# Side-chain preferences of a minibinder for a putative sensory transduction regulator

The target is a putative sensory transduction regulator from Alphaproteobacteria.

Target sequence: MKLTSTLAGSSLALALTLSAQAQDLLTGADTDAILTAAKVLGTAELHTQPNGDPLIDATTNGTAYQIYFKNCTAHAACEDLNFYVGFQIQPGLDDINAWNRDKRFSRAYLDERGDAVVEMDLDLVQGVTPNYLSSQLALWEQVVAEFAMYIGYP

Starting binder sequence: MEKMSEKEVRKLAKDLYKFVKKKYKELKKAGADKKKIKVAKYFLKRAKKYLKLGLYHAFVVVLKEAFRLLRDLGADFDEELEAALEELAQQ

The two are predicted to dock like this:
Amino acid sequence: MKLTSTLAGSSLALALTLSAQAQDLLTGADTDAILTAAKVLGTAELHTQPNGDPLIDATTNGTAYQIYFKNCTAHAACEDLNFYVGFQIQPGLDDINAWNRDKRFSRAYLDERGDAVVEMDLDLVQGVTPNYLSSQLALWEQVVAEFAMYIGYP
Amino acid sequence: MEKMSEKEVRKLAKDLYKFVKKKYKELKKAGADKKKIKVAKYFLKRAKKYLKLGLYHAFVVVLKEAFRLLRDLGADFDEELEAALEELAQQ
């Protein structure tokens, strides 16, 4: 065994140690991983917002929704996600207020046409595990299905 | 909180799924509200998919919703089942 080989082996071992520690965290830069997670819910396709930032058009249980990538650097490496769904149903403001008072993890409102909207935000700045990302997609799936039932959407 | 092995987590998840599905079938046979039963069925289908994928945190999210809907429809879930669901959520 050559002494020079030993020094090279030490540098390689350190690099392997560092790489083994980092592999499980996802950020807003991981657009393909986020797209793959959305495909578990239904159809999902990657598009681009008018400002150049990524957008996912998707469905869950036949309901169309969007994932907006937010606070991006050069239209990539985005800091957070905004989940958005709109319905062509016009509940009363008291019903929307009751939803926001009684339900967690979302916000609902009426848009300028009086149509019901519900949103959820997900901060990715510090990175998340794939399992956490999947659980947040499942939470969004639950929010959409429950809100649809709440407002009487078929 | 004590960590379970992956095999123990999967077994607990399967047992919880089967129990909640049994209650769903009982309420459906009893004529529970059709809209809410349809939503509970949807979440049970999603839970089964997450279980198959080994995505246990996502499994817990949707199974909890099915559990809550069925309890609101009159399903009897004892404290032991609720504790087991919460334990799985912490894994």

All structures and binding changes described here are computed rather than measured.

## The contact faces of binder helices 2 and 3

Consider K49R, which replaces a helix 2 lysine that hydrogen-bonds to the backbone of target Val40. Relative to the starting design, predicted affinity is greatly lowered. No reliable binding mode emerges; although the charge is retained, the broader guanidinium group may fit poorly here.

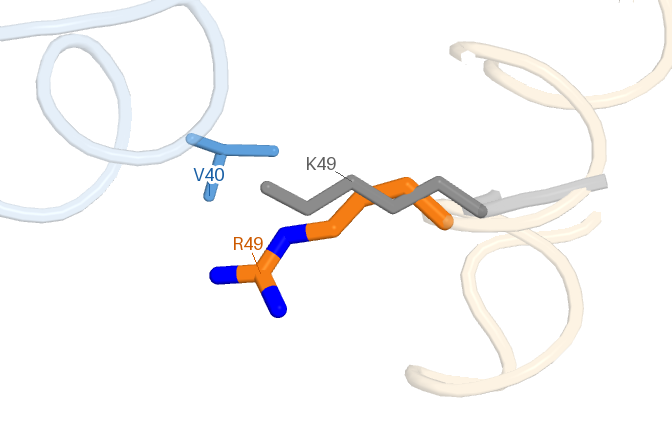
K49R near target Val40, with the old side chain gray, the new one orange and target residues blue. In every panel, a dashed line is a polar contact in that particular model; the text goes by what most predictions agree on, which may be fewer bonds.

Y50N replaces a tyrosine that lies against target Val40 and Ala138 and hydrogen-bonds to target Glu141. It is predicted to strongly disfavor complex formation. The binder's placement becomes uncertain, plausibly because asparagine has neither the ring's surface nor its reach.

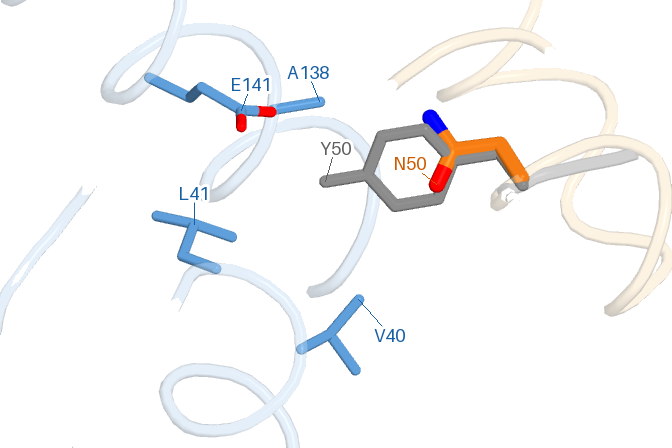
Y50N superposed on the earlier pose, with target Val40, Leu41, Ala138 and Glu141.

F43H changes the ring resting on target Gln142 and Ala145. In modelled binding, this candidate falls far below the current lead. Its contacts cannot be assigned reliably, but the result suggests that a smaller, more polar ring is a poor substitute.

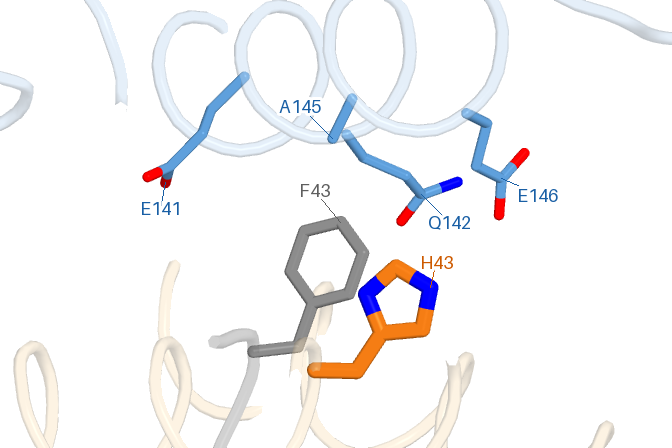
F43H with target Glu141, Gln142, Ala145 and Glu146.

Y42V replaces a tyrosine that hydrogen-bonds to target Thr60 and Glu141 and contacts target Asn61 and Ala145. Predicted affinity is lowered. The complex is poorly defined, and valine is probably too short to span the target's strand, loop and helix as tyrosine does.

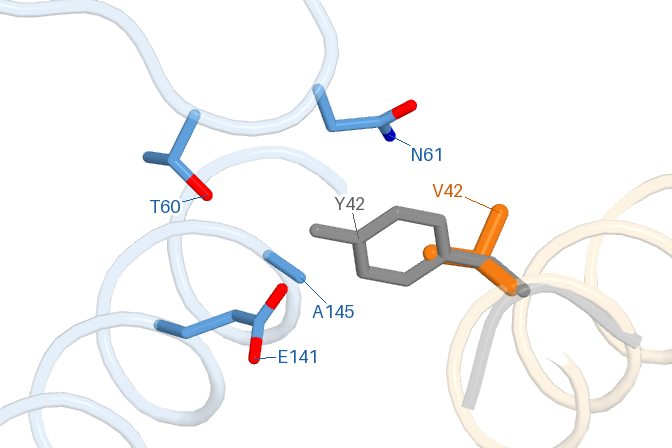
Y42V superposed on the earlier pose, with target Thr60, Asn61, Glu141 and Ala145.

On binder helix 3, V61P replaces a valine seated against target Ala138 and Leu139. The replacement is expected to strongly disfavor complex formation. No dependable arrangement is found, possibly because proline, which lacks a backbone amide hydrogen, distorts the helix.

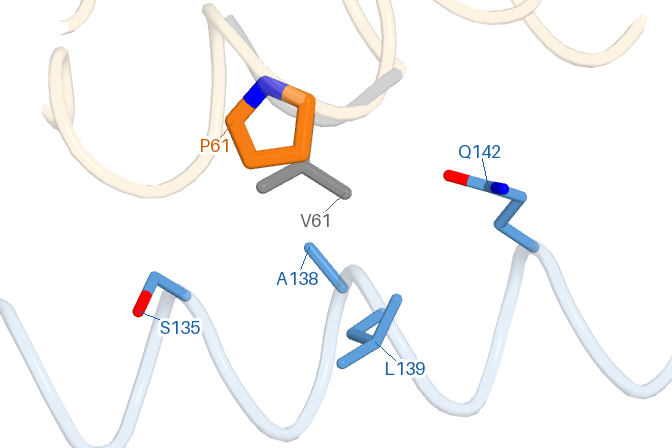
V61P superposed on the earlier pose, with target Ser135, Ala138, Leu139 and Gln142.

## Helix 1 and the interface rim

L27K alters a helix 1 leucine with no persistent target contact. This candidate outperforms the starting design in predicted binding and becomes the current lead. Binder Lys27 makes no lasting contact either, so the interface does not explain the gain.

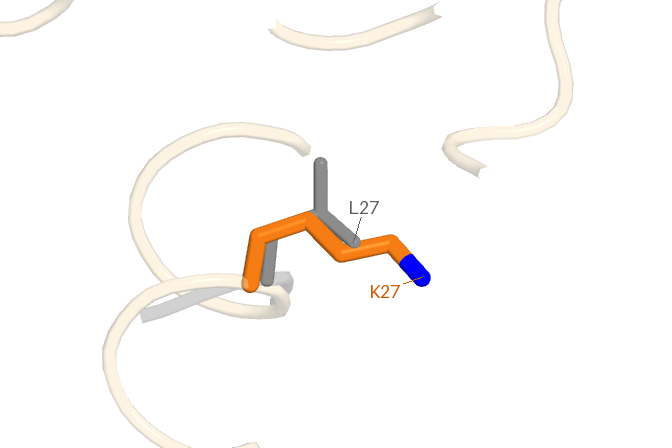
L27K, with no target residue close enough to be drawn.

Consider L53E, at a helix 2 leucine that only grazes target Val40. Computed affinity is lowered relative to the current lead. Glutamate is just as marginal a contact, while binder Leu55 loses its packing against target Ser134. The added charge may unsettle the adjoining binder loop.

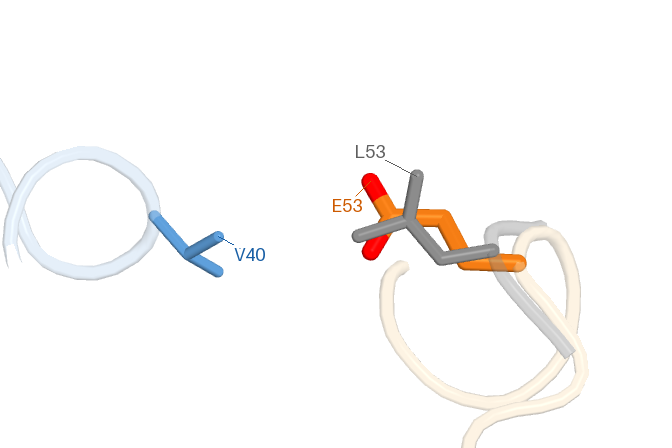
L53E beside target Val40.

## Around target Val40 and the helix bearing Ser134 to Glu146

V62I lengthens a helix 3 valine that touches target Glu141. It is predicted to strongly favor complex formation, and the current lead becomes L27K + V62I. Isoleucine retains that contact and also reaches target Gln142. Elsewhere, binder Lys36 meets target Met149 and binder Phe43 meets target Glu146, while binder Tyr42 loses its hydrogen bond to target Glu141. The extra carbon probably fills spare room and lets the helices settle more snugly.

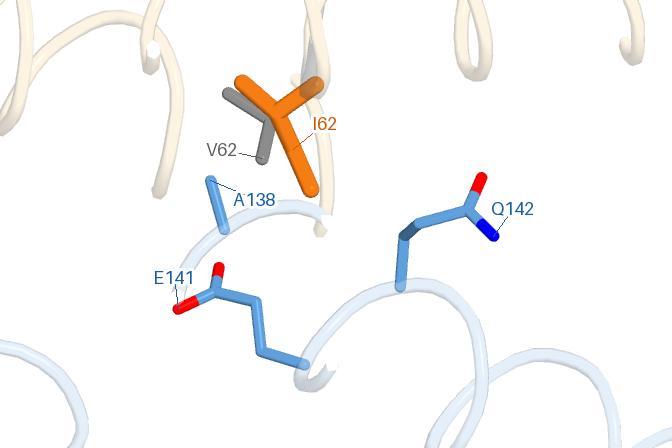
V62I with target Ala138, Glu141 and Gln142.

L53Y puts an aromatic ring in place of the leucine that skims target Val40. The candidate underperforms the current lead in modelled binding. Tyrosine does rest against Val40, but binder Lys36 parts from target Met149, suggesting that a closer fit at one edge costs contact at the other.

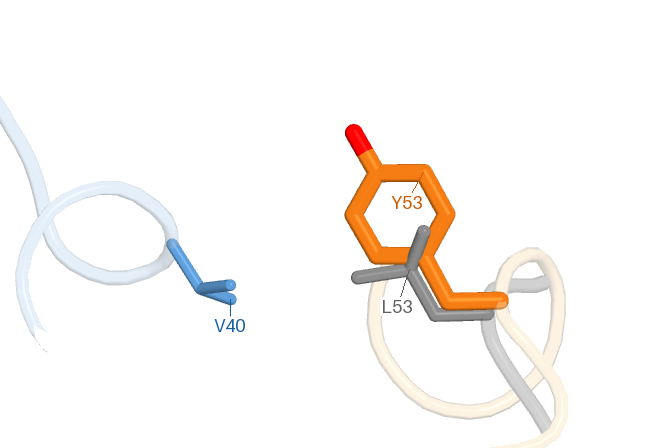
L53Y beside target Val40.

A58K replaces a helix 3 alanine lying against target Ser134. Predicted affinity is sharply lowered. The binder cannot be placed with confidence; a long, charged side chain probably has no room where a methyl group sits.

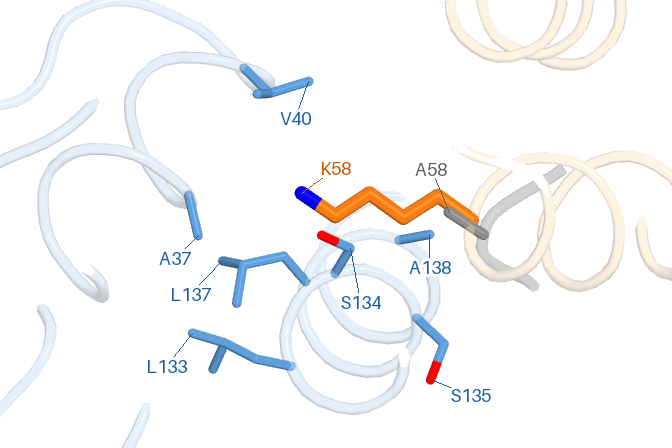
A58K superposed on the earlier pose, with target residues including Val40, Ser134, Leu137 and Ala138.

E65A shortens a helix 3 glutamate that contacts target Gln142 and the likewise negative Glu146. It is expected to favor complex formation and is carried forward, giving L27K + V62I + E65A. Alanine still touches Gln142 but no longer Glu146, so relief of charge repulsion is a likely cause.

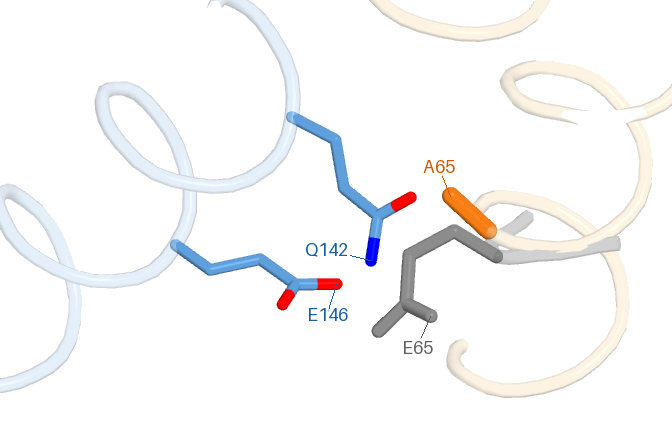
E65A with target Gln142 and Glu146.

I62F enlarges the isoleucine that meets target Glu141 and Gln142. In predicted binding, this candidate trails the current lead by a wide margin. No trustworthy pose results. Taken with V62I, this suggests a space that accepts slightly more than valine but not a rigid ring.

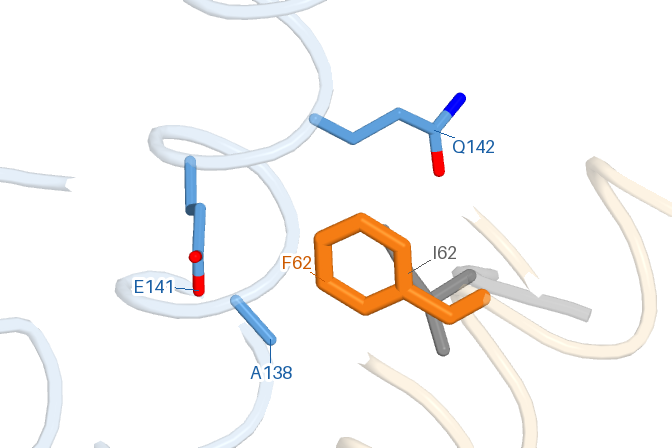
I62F with target Ala138, Glu141 and Gln142.

Consider V61F, at the valine that now touches target Ser135, Ala138 and Leu139. Computed affinity is greatly lowered. Phenylalanine keeps only the Leu139 contact, although binder Tyr42 regains its hydrogen bond to target Glu141 and binder Leu53 closes on target Val40. The ring seems too bulky to nestle against the target helix as valine does.

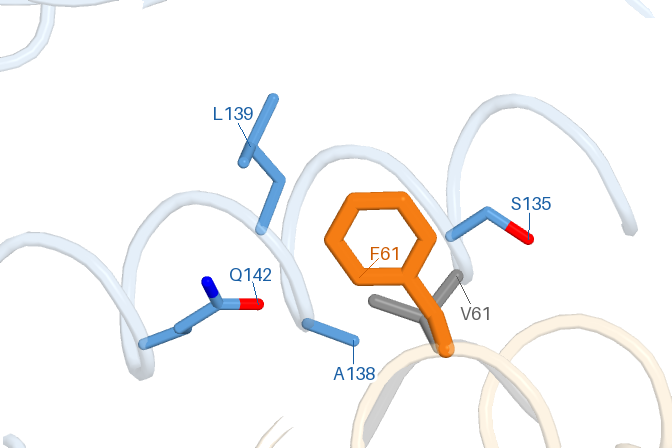
V61F with the old binder superposed on the new pose, showing target Ser135, Ala138, Leu139 and Gln142.

F43K replaces the phenylalanine that now covers target Gln142, Ala145 and Glu146. It is predicted to strongly disfavor complex formation. The binding geometry is left unresolved. As with histidine, loss of a broad nonpolar face is the likely cost, and a positive charge near target Glu146 apparently cannot offset it.

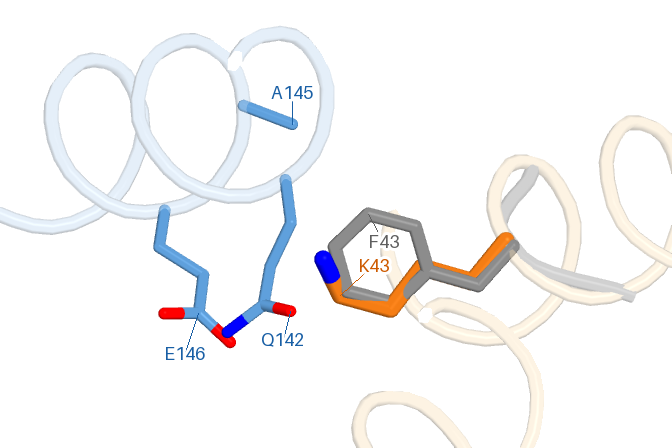
F43K superposed on the earlier pose, with target Gln142, Ala145 and Glu146.

A65N introduces an amide where alanine touches target Gln142. The candidate's modelled binding falls far short of the current lead's. Asparagine keeps the contact and adds a hydrogen bond to Gln142, so the contacts alone do not explain the loss. Since alanine also beats glutamate here, a larger polar group may be costly to accommodate or strip of water.

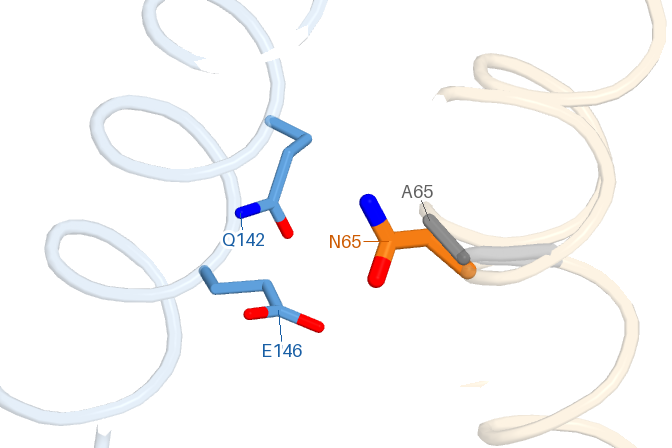
A65N with target Gln142 and Glu146.

## Along binder helix 2 and the following loop

R46I replaces an arginine that forms a salt bridge with target Glu141 and hydrogen-bonds to the backbone of target Val40. Predicted affinity is about the same, and the current lead stands. Isoleucine lies against target Leu41 and Glu141, while binder Tyr42 gains packing with target Leu41 and Thr60 and a hydrogen bond to the Leu41 backbone. Binder Lys36 and Phe43 lose touch with target Met149 and Glu146, respectively, and binder Tyr50 loses its hydrogen bond to target Glu141. These gains and losses appear to cancel.

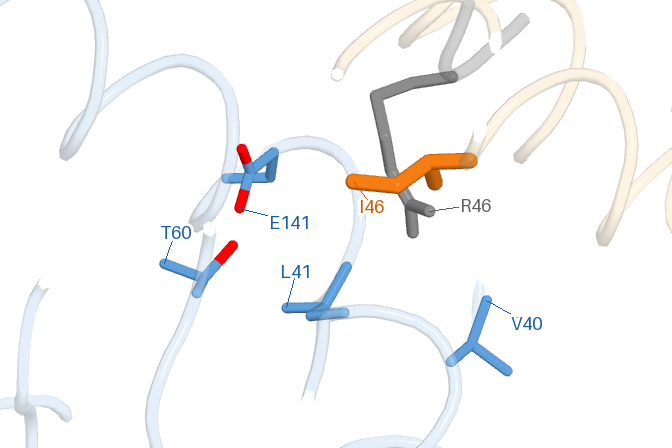
R46I with target Val40, Leu41, Thr60 and Glu141.

K36R exchanges the lysine resting on target Met149 for another basic residue. It is expected to leave complex formation essentially unaffected and is not retained. Arginine makes the same contact, probably because either side chain offers a suitable aliphatic stem.

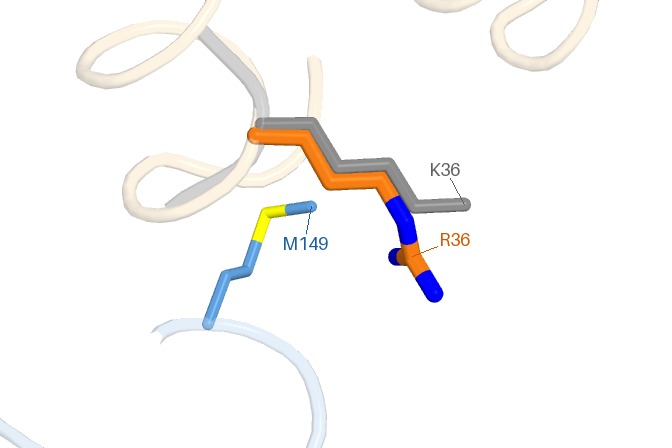
K36R beside target Met149.

L55Y replaces a loop leucine that contacts target Ser134. The candidate parallels the current lead in predicted binding and is not adopted. Tyrosine preserves the contact, and binder Tyr42 recovers its hydrogen bond to target Glu141. The loop seems to have room for a ring without profiting from it.

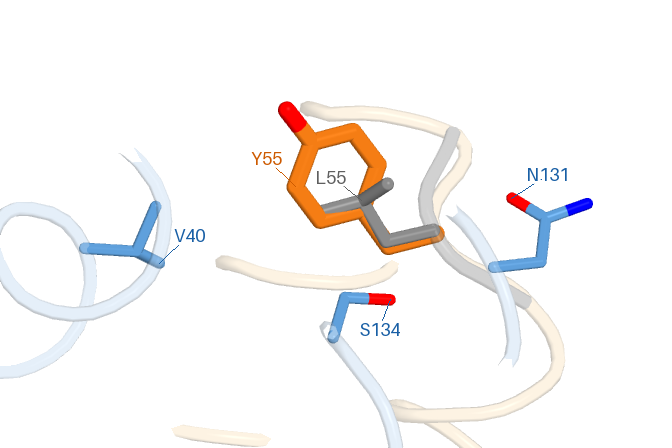
L55Y with target Val40, Asn131 and Ser134.

## The interface as a whole

The best design is L27K + V62I + E65A. It has a confidently modelled interface and is predicted to bind far better than the starting design.

Final binder sequence: MEKMSEKEVRKLAKDLYKFVKKKYKEKKKAGADKKKIKVAKYFLKRAKKYLKLGLYHAFVVILKAAFRLLRDLGADFDEELEAALEELAQQ

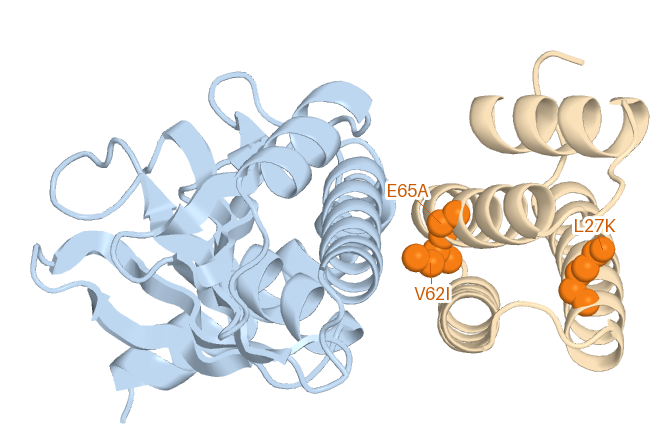
The final complex, with the target pale blue, the binder pale orange and side chains that differ from the start as orange spheres.

The predictions favor large aromatic side chains on binder helix 2: Phe43 over target Gln142, Ala145 and Glu146, Tyr50 against target Val40, Ala138 and Glu141, and Tyr42 beside target Asn61. On helix 3 they favor compact nonpolar side chains of closely matched size: Ala58 at target Ser134, Val61 at target Ser135, Ala138 and Leu139, Ile62 at target Glu141 and Gln142, and Ala65 at target Gln142.

Outside this core, the binder is predicted to do better with lysine than leucine at 27, lysine than arginine at 49, and leucine than glutamate or tyrosine at 53. Arginine at 36, isoleucine at 46 and tyrosine at 55 are each tolerated. The predictions argue against histidine or lysine at 43, short side chains at 42 or 50, lysine at 58, proline at 61, phenylalanine at 61 or 62, and glutamate or asparagine at 65. Against this target, close nonpolar fit appears to be a better guide to predicted affinity than an added hydrogen bond.